# Editing a minibinder against a cupin domain protein

The target was a cupin type-2 domain-containing protein. Its binding site was a largely hydrophobic stretch of β-strands, flanked by loops from near both ends of the chain. The binder was a helical miniprotein of 86 residues. All structures and binding effects described here were inferred by computation, not observed experimentally.

Target sequence: MYTRKLIAAVALAGLSLTAVSHNLFAEEPAATRETITPAFAEAIANVPGKKMTALIVEYAPGGKSPAHRHGQAFVVGYVLSGAIRSQVNNGEEKVFHAGEHWTENPGVHHTESENASATEPAKLLAIFVADSKDKQLVTFDSQ

Starting binder: NFRDFFFQLLFVLIDMRSLGATPEIKADLLEILEEGRRELEGKSEAERRAVVAQARRIVASVYGGDPSNAPLYREVDALIIKELSQ

Helix 1 of the binder supplied most of the starting interface, laying F7, L10, F11 and I14 against the target's strands. Each mutant was made from the best design so far, called the parent, and compared with it.

## 1. I14->W + E31->D

With I14->W + E31->D, the binder was predicted to bind far more loosely than the parent. In the parent, I14 on helix 1 rested against target P38, F40 and A41, while E31 on helix 2 formed a salt bridge with target K135. The mutant could not be placed reliably on the target. Tryptophan may have been too bulky, or aspartate too short to reach the lysine, but the two effects could not be separated.

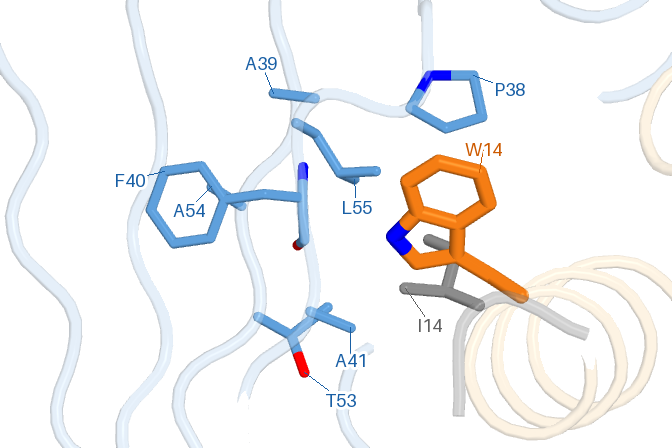
I14->W beside target P38, F40 and A41, with the old side chain in gray, the new one in orange and target residues in blue. In every panel, a dashed line is a polar contact in that particular model; only those that persist from model to model count as bonds in the text.

## 2. F2->L + S61->I

Bearing F2->L + S61->I, the binder was expected to bind about as strongly as before. Near the binder's N-terminus, L2 met target F25, where F2 had made no lasting contact. On helix 3, I61 settled against target L12 and P38, which serine had only grazed. The pose shifted, however: binder F6 traded target F25 for V20, and binder L10 lost target P38 and L55. These gains and losses may have cancelled, and neither edit was kept.

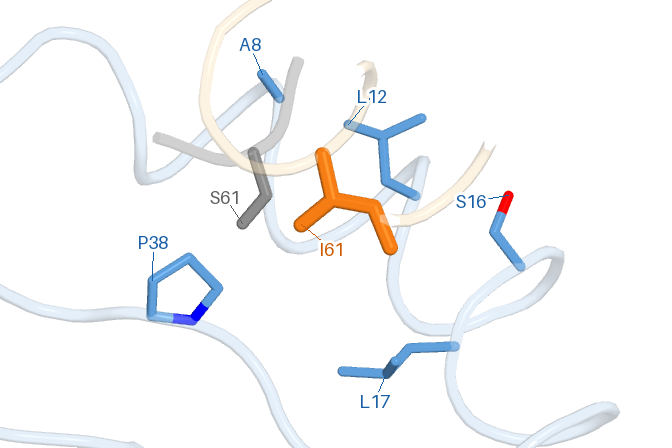
S61->I with target residues including L12 and P38.

## 3. G65->P

Modeling suggested that the binder retained its affinity upon G65->P. Neither glycine nor proline at this loop position engaged the target steadily. The pose moved and binder Q54 left target L24, but the more rigid loop residue brought no apparent benefit or penalty. The parent stayed.

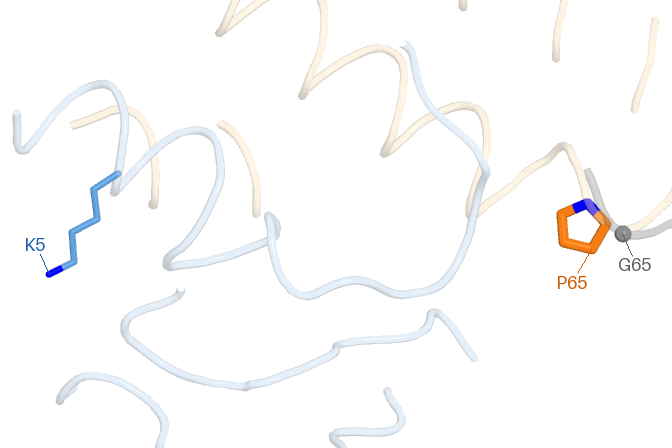
G65->P with target K5.

## 4. F11->Y + E24->D

F11->Y + E24->D lowered predicted binding, and no dependable pose emerged. F11 on helix 1 had occupied a mostly nonpolar patch formed by target T53, L55, F128, L137 and V138, whereas E24 on helix 2 had no regular partner. Burying a tyrosine hydroxyl in that patch was the likelier problem, though it was not tested alone.

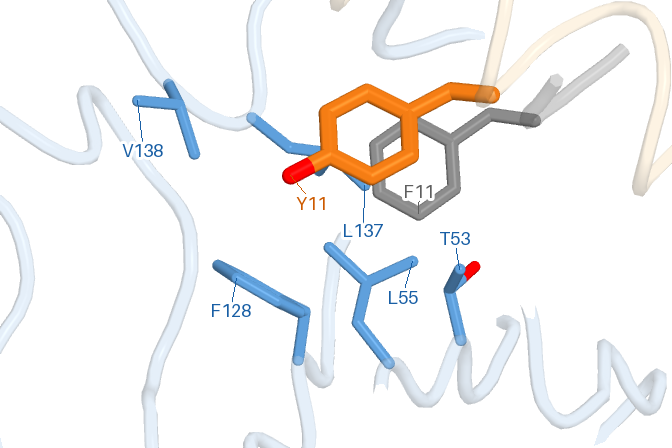
F11->Y with target T53, L55, F128, L137 and V138.

## 5. D28->Y + A50->I

The D28->Y + A50->I mutant was computed to be on par with the parent. On helix 2, tyrosine gave up the salt bridge that D28 had made with target K135, but still lay against that lysine and hydrogen-bonded to its backbone. On helix 3, I50 reached target N23 and L24, where alanine had made no stable contact. The new interactions may simply have offset the lost ion pair, and the edits were dropped.

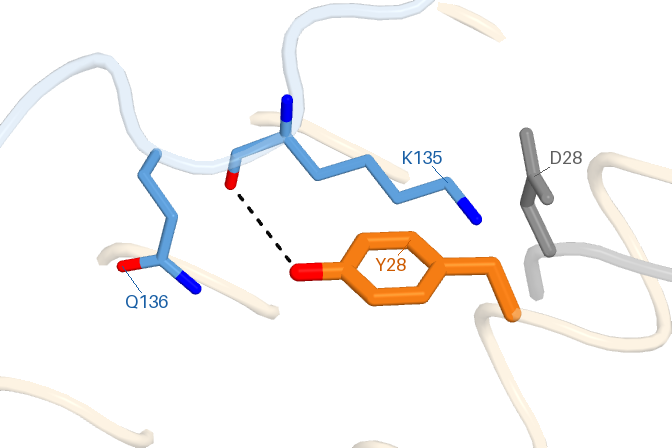
D28->Y with target K135 and Q136.

## 6. S18->D

Carrying S18->D, the binder was predicted to bind the target much more strongly. On helix 1, both serine and aspartate touched target A41 and hydrogen-bonded to its backbone, and the only contact change was the loss of binder Q54 against target L24. The contacts therefore did not explain the gain. One possibility was that a short, charged carboxylate accepted a stronger hydrogen bond from the strand than a hydroxyl did. This mutant became the parent.

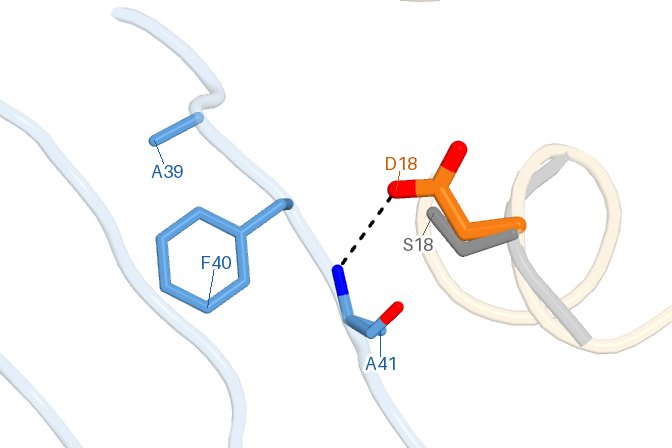
S18->D with target A39, F40 and A41.

## 7. D4->N + F6->N

Upon D4->N + F6->N, the binder gained modelled affinity and shifted its pose. Both positions lay early in helix 1. N4 kept the aspartate's contact with target T139 and its hydrogen bond to the backbone of target F140, and now also nestled against F140. F6 had no steady partner in this parent, and N6 only brushed target E27. A closer fit at position 4 or removal of an idle hydrophobic group at position 6 could have helped. Both edits were carried forward with D18.

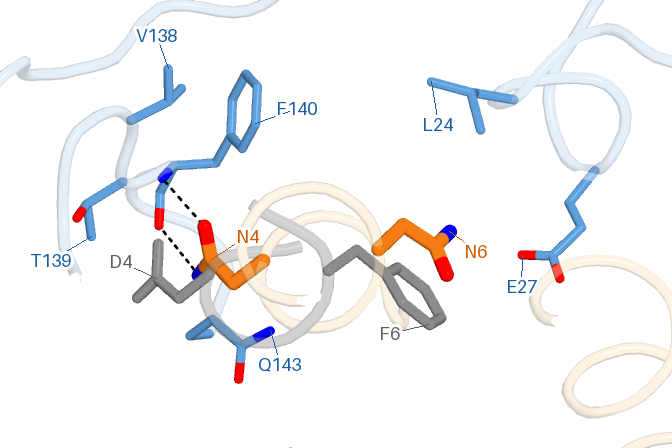
D4->N + F6->N with target residues including E27, T139 and F140.

## 8. E41->R + P71->G

E41->R + P71->G left predicted binding flat. Binder position 41 sat in a loop and position 71 in helix 4, and neither engaged the target before or after. Their lack of a role at the interface probably explained the tolerance for a charge reversal and a more flexible backbone. The parent was retained.

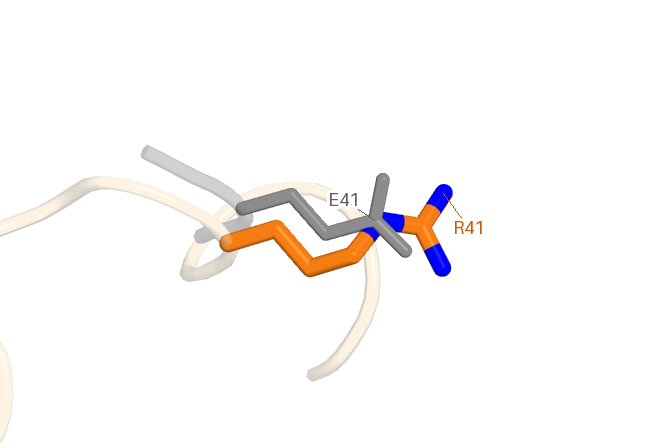
E41->R, with no target residue near enough to be drawn.

## 9. L19->V + G65->A

With L19->V + G65->A, the binder was predicted to be looser than the parent. L19 on helix 1 had covered target A41 and E42, but the shorter valine reached only A41. Loop position 65 remained free of steady contacts. The pose shifted, and binder E31 lost its salt bridge to target K135. Since proline had been tolerated at 65, valine's reduced reach and poorer helix propensity were the more plausible, though unproven, causes.

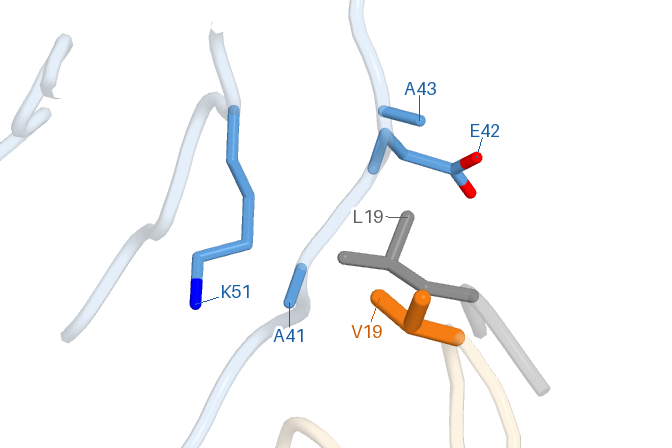
L19->V with target A41, E42, A43 and K51.

## 10. R3->W + D18->N

Bearing R3->W + D18->N, the binder was expected to bind much less strongly. R3 on helix 1 had formed a salt bridge with target E34 and leaned on target P66 and F140; tryptophan kept only F140. N18 preserved the contact and backbone hydrogen bond with target A41 and added target F40, but carried no charge. In the shifted pose, binder N4 no longer rested against target F140, and binder S61 left target P38. Losing either charged side chain could have been responsible.

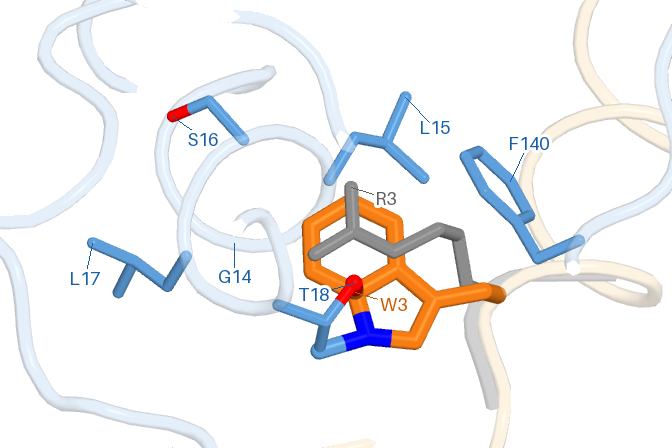
R3->W with target residues including L17 and F140, the old binder laid onto the new pose.

## 11. R17->M

Modeling suggested a large loss of affinity upon R17->M. The arginine on helix 1 had hydrogen-bonded to the backbone of target A39. Methionine, whose side chain cannot donate such a bond, lay against target K5 instead, while the pose moved and binder S61 lost target P38. This lone edit suggested that position 17 needed a hydrogen-bond donor, and that a long side chain was not enough.

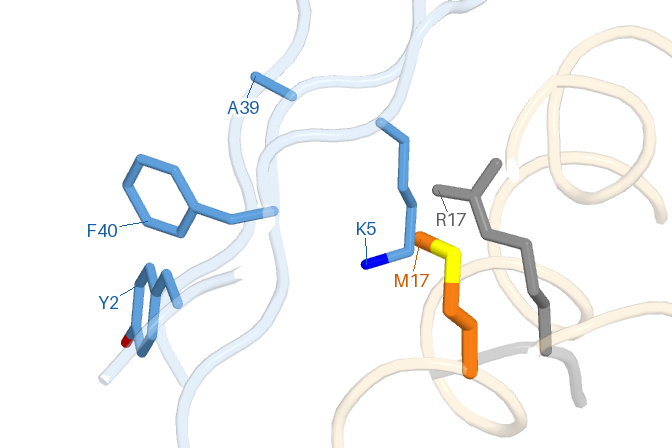
R17->M with target Y2, K5, A39 and F40.

## 12. G65->P

G65->P, now on the updated parent, left computed binding about level. The loop residue again had no lasting target contact in either form. The pose shifted and binder S61 slipped off target P38, which suggested that this contact mattered little by itself. Glycine was kept.

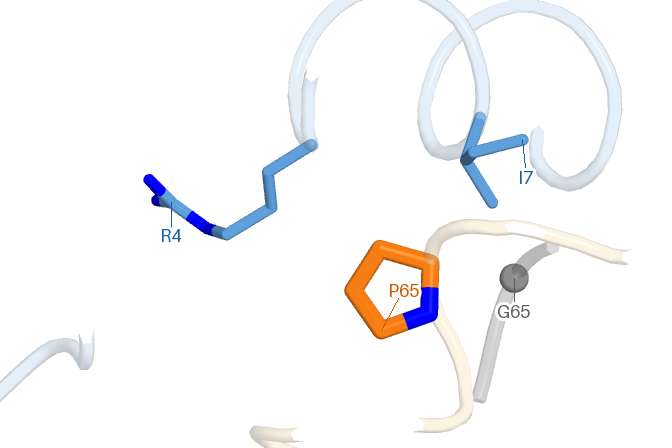
G65->P with target R4 and I7.

## 13. D18->E + A50->V

The D18->E + A50->V mutant was predicted to be far looser than the parent. E18 still touched target A41 but lost the hydrogen bond to its backbone. Its neighbors suffered too: binder I14 left target F40 and A41, and binder R17 lost its bond to target A39. Position 50 made no steady contact as alanine or valine, although binder S61 picked up target L24. Glutamate's extra methylene probably disturbed the fit along the strand, though a contribution from V50 could not be excluded.

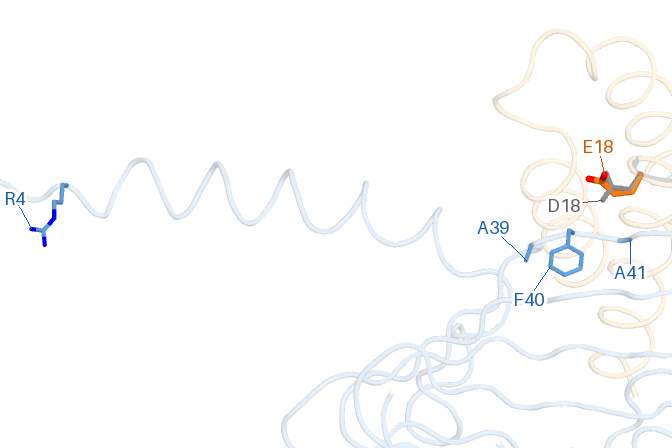
D18->E with target R4, A39, F40 and A41.

## 14. K82->R

With K82->R, the binder was expected to bind with essentially unchanged strength. This helix 4 position made no regular contact with the target as either residue, and the swap conserved its positive charge. The edit was not adopted.

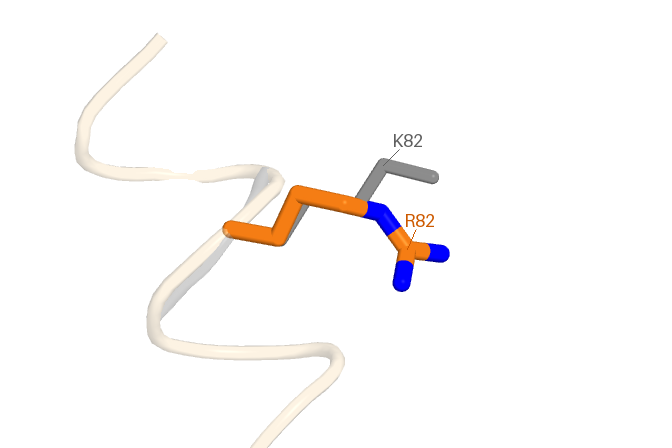
K82->R, the old binder laid onto the new pose, with no target residue close enough to show.

## 15. R17->E

Upon R17->E, the binder lost much of its modelled affinity, and its position on the target became uncertain. Like methionine, glutamate could not replace arginine as a donor to the backbone of target A39, which was probably the shared defect. It also put a negative charge beside binder D18, which may have added repulsion.

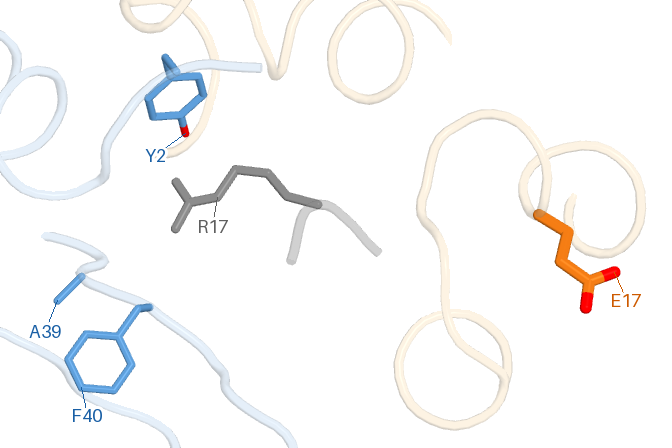
R17->E with target Y2, A39 and F40, the mutant laid onto the earlier design's pose.

## 16. E34->R

E34->R on the binder left predicted binding about the same. Neither side chain at this helix 2 position engaged the target steadily, consistent with the tolerated charge reversal. Binder S61 exchanged target P38 for L24 without evident cost, and the parent stayed.

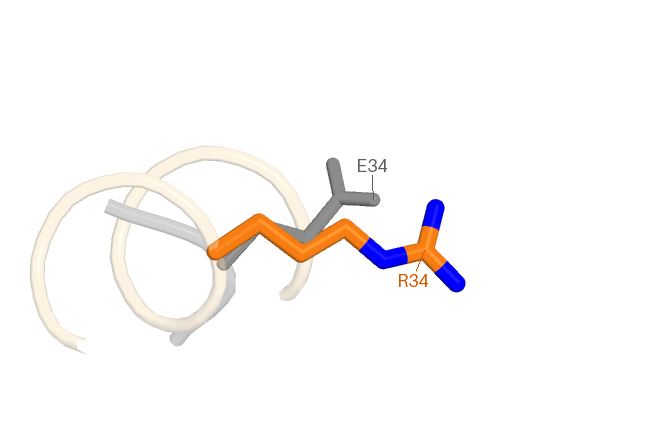
E34->R, with no target residue within drawing range.

## The final design and the target's preferences

The best design was mutant 7, carrying D4->N + F6->N + S18->D. It was predicted to bind far better than the starting binder, with a confidently modelled interface.

Final binder: NFRNFNFQLLFVLIDMRDLGATPEIKADLLEILEEGRRELEGKSEAERRAVVAQARRIVASVYGGDPSNAPLYREVDALIIKELSQ

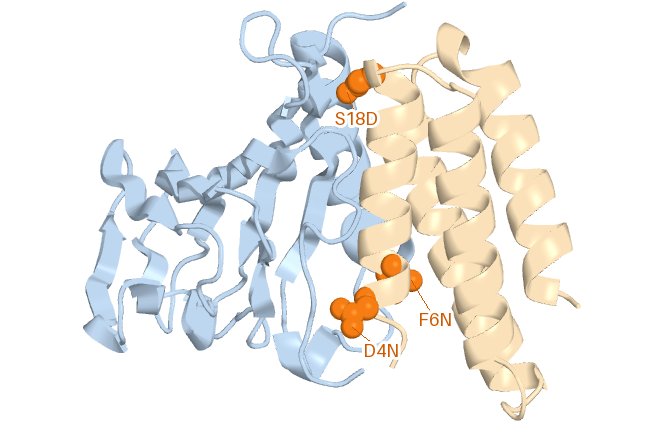
The whole final complex, with the target in pale blue, the binder in pale orange and side chains that differ from the start as orange spheres.

The predictions favored a binder anchored by the hydrophobic face of helix 1: F7 against target I36, V138 and F140, L10 against target P38 and L55, F11 in the patch around target F128, and I14 across target P38, F40 and A41. Mutants with more bulk at 14, a hydroxyl at 11 or a shorter residue at 19 fared worse, although each carried a second edit.

The clearest predicted preferences lay along the target's backbone: a donor, arginine, at binder position 17 for target A39, and a short acid, aspartate, at 18 for target A41. Methionine and glutamate at 17 were disfavored, as were the paired edits that put asparagine or glutamate at 18. Asparagines at 4 and 6 were favored together, with N4 bonded to the backbone of target F140.

Salt bridges bordered the modelled interface, linking binder R3 to target E34, binder D15 to target K51, and binder D28 and E31 to target K135, though none was tested alone. Mutants with larger hydrophobic residues on helix 3, or with edits only at noncontacting positions, offered no predicted gain. Overall, the predictions favored preserving the nonpolar core of helix 1 and matching its polar side chains, in both length and chemistry, to the target's exposed backbone.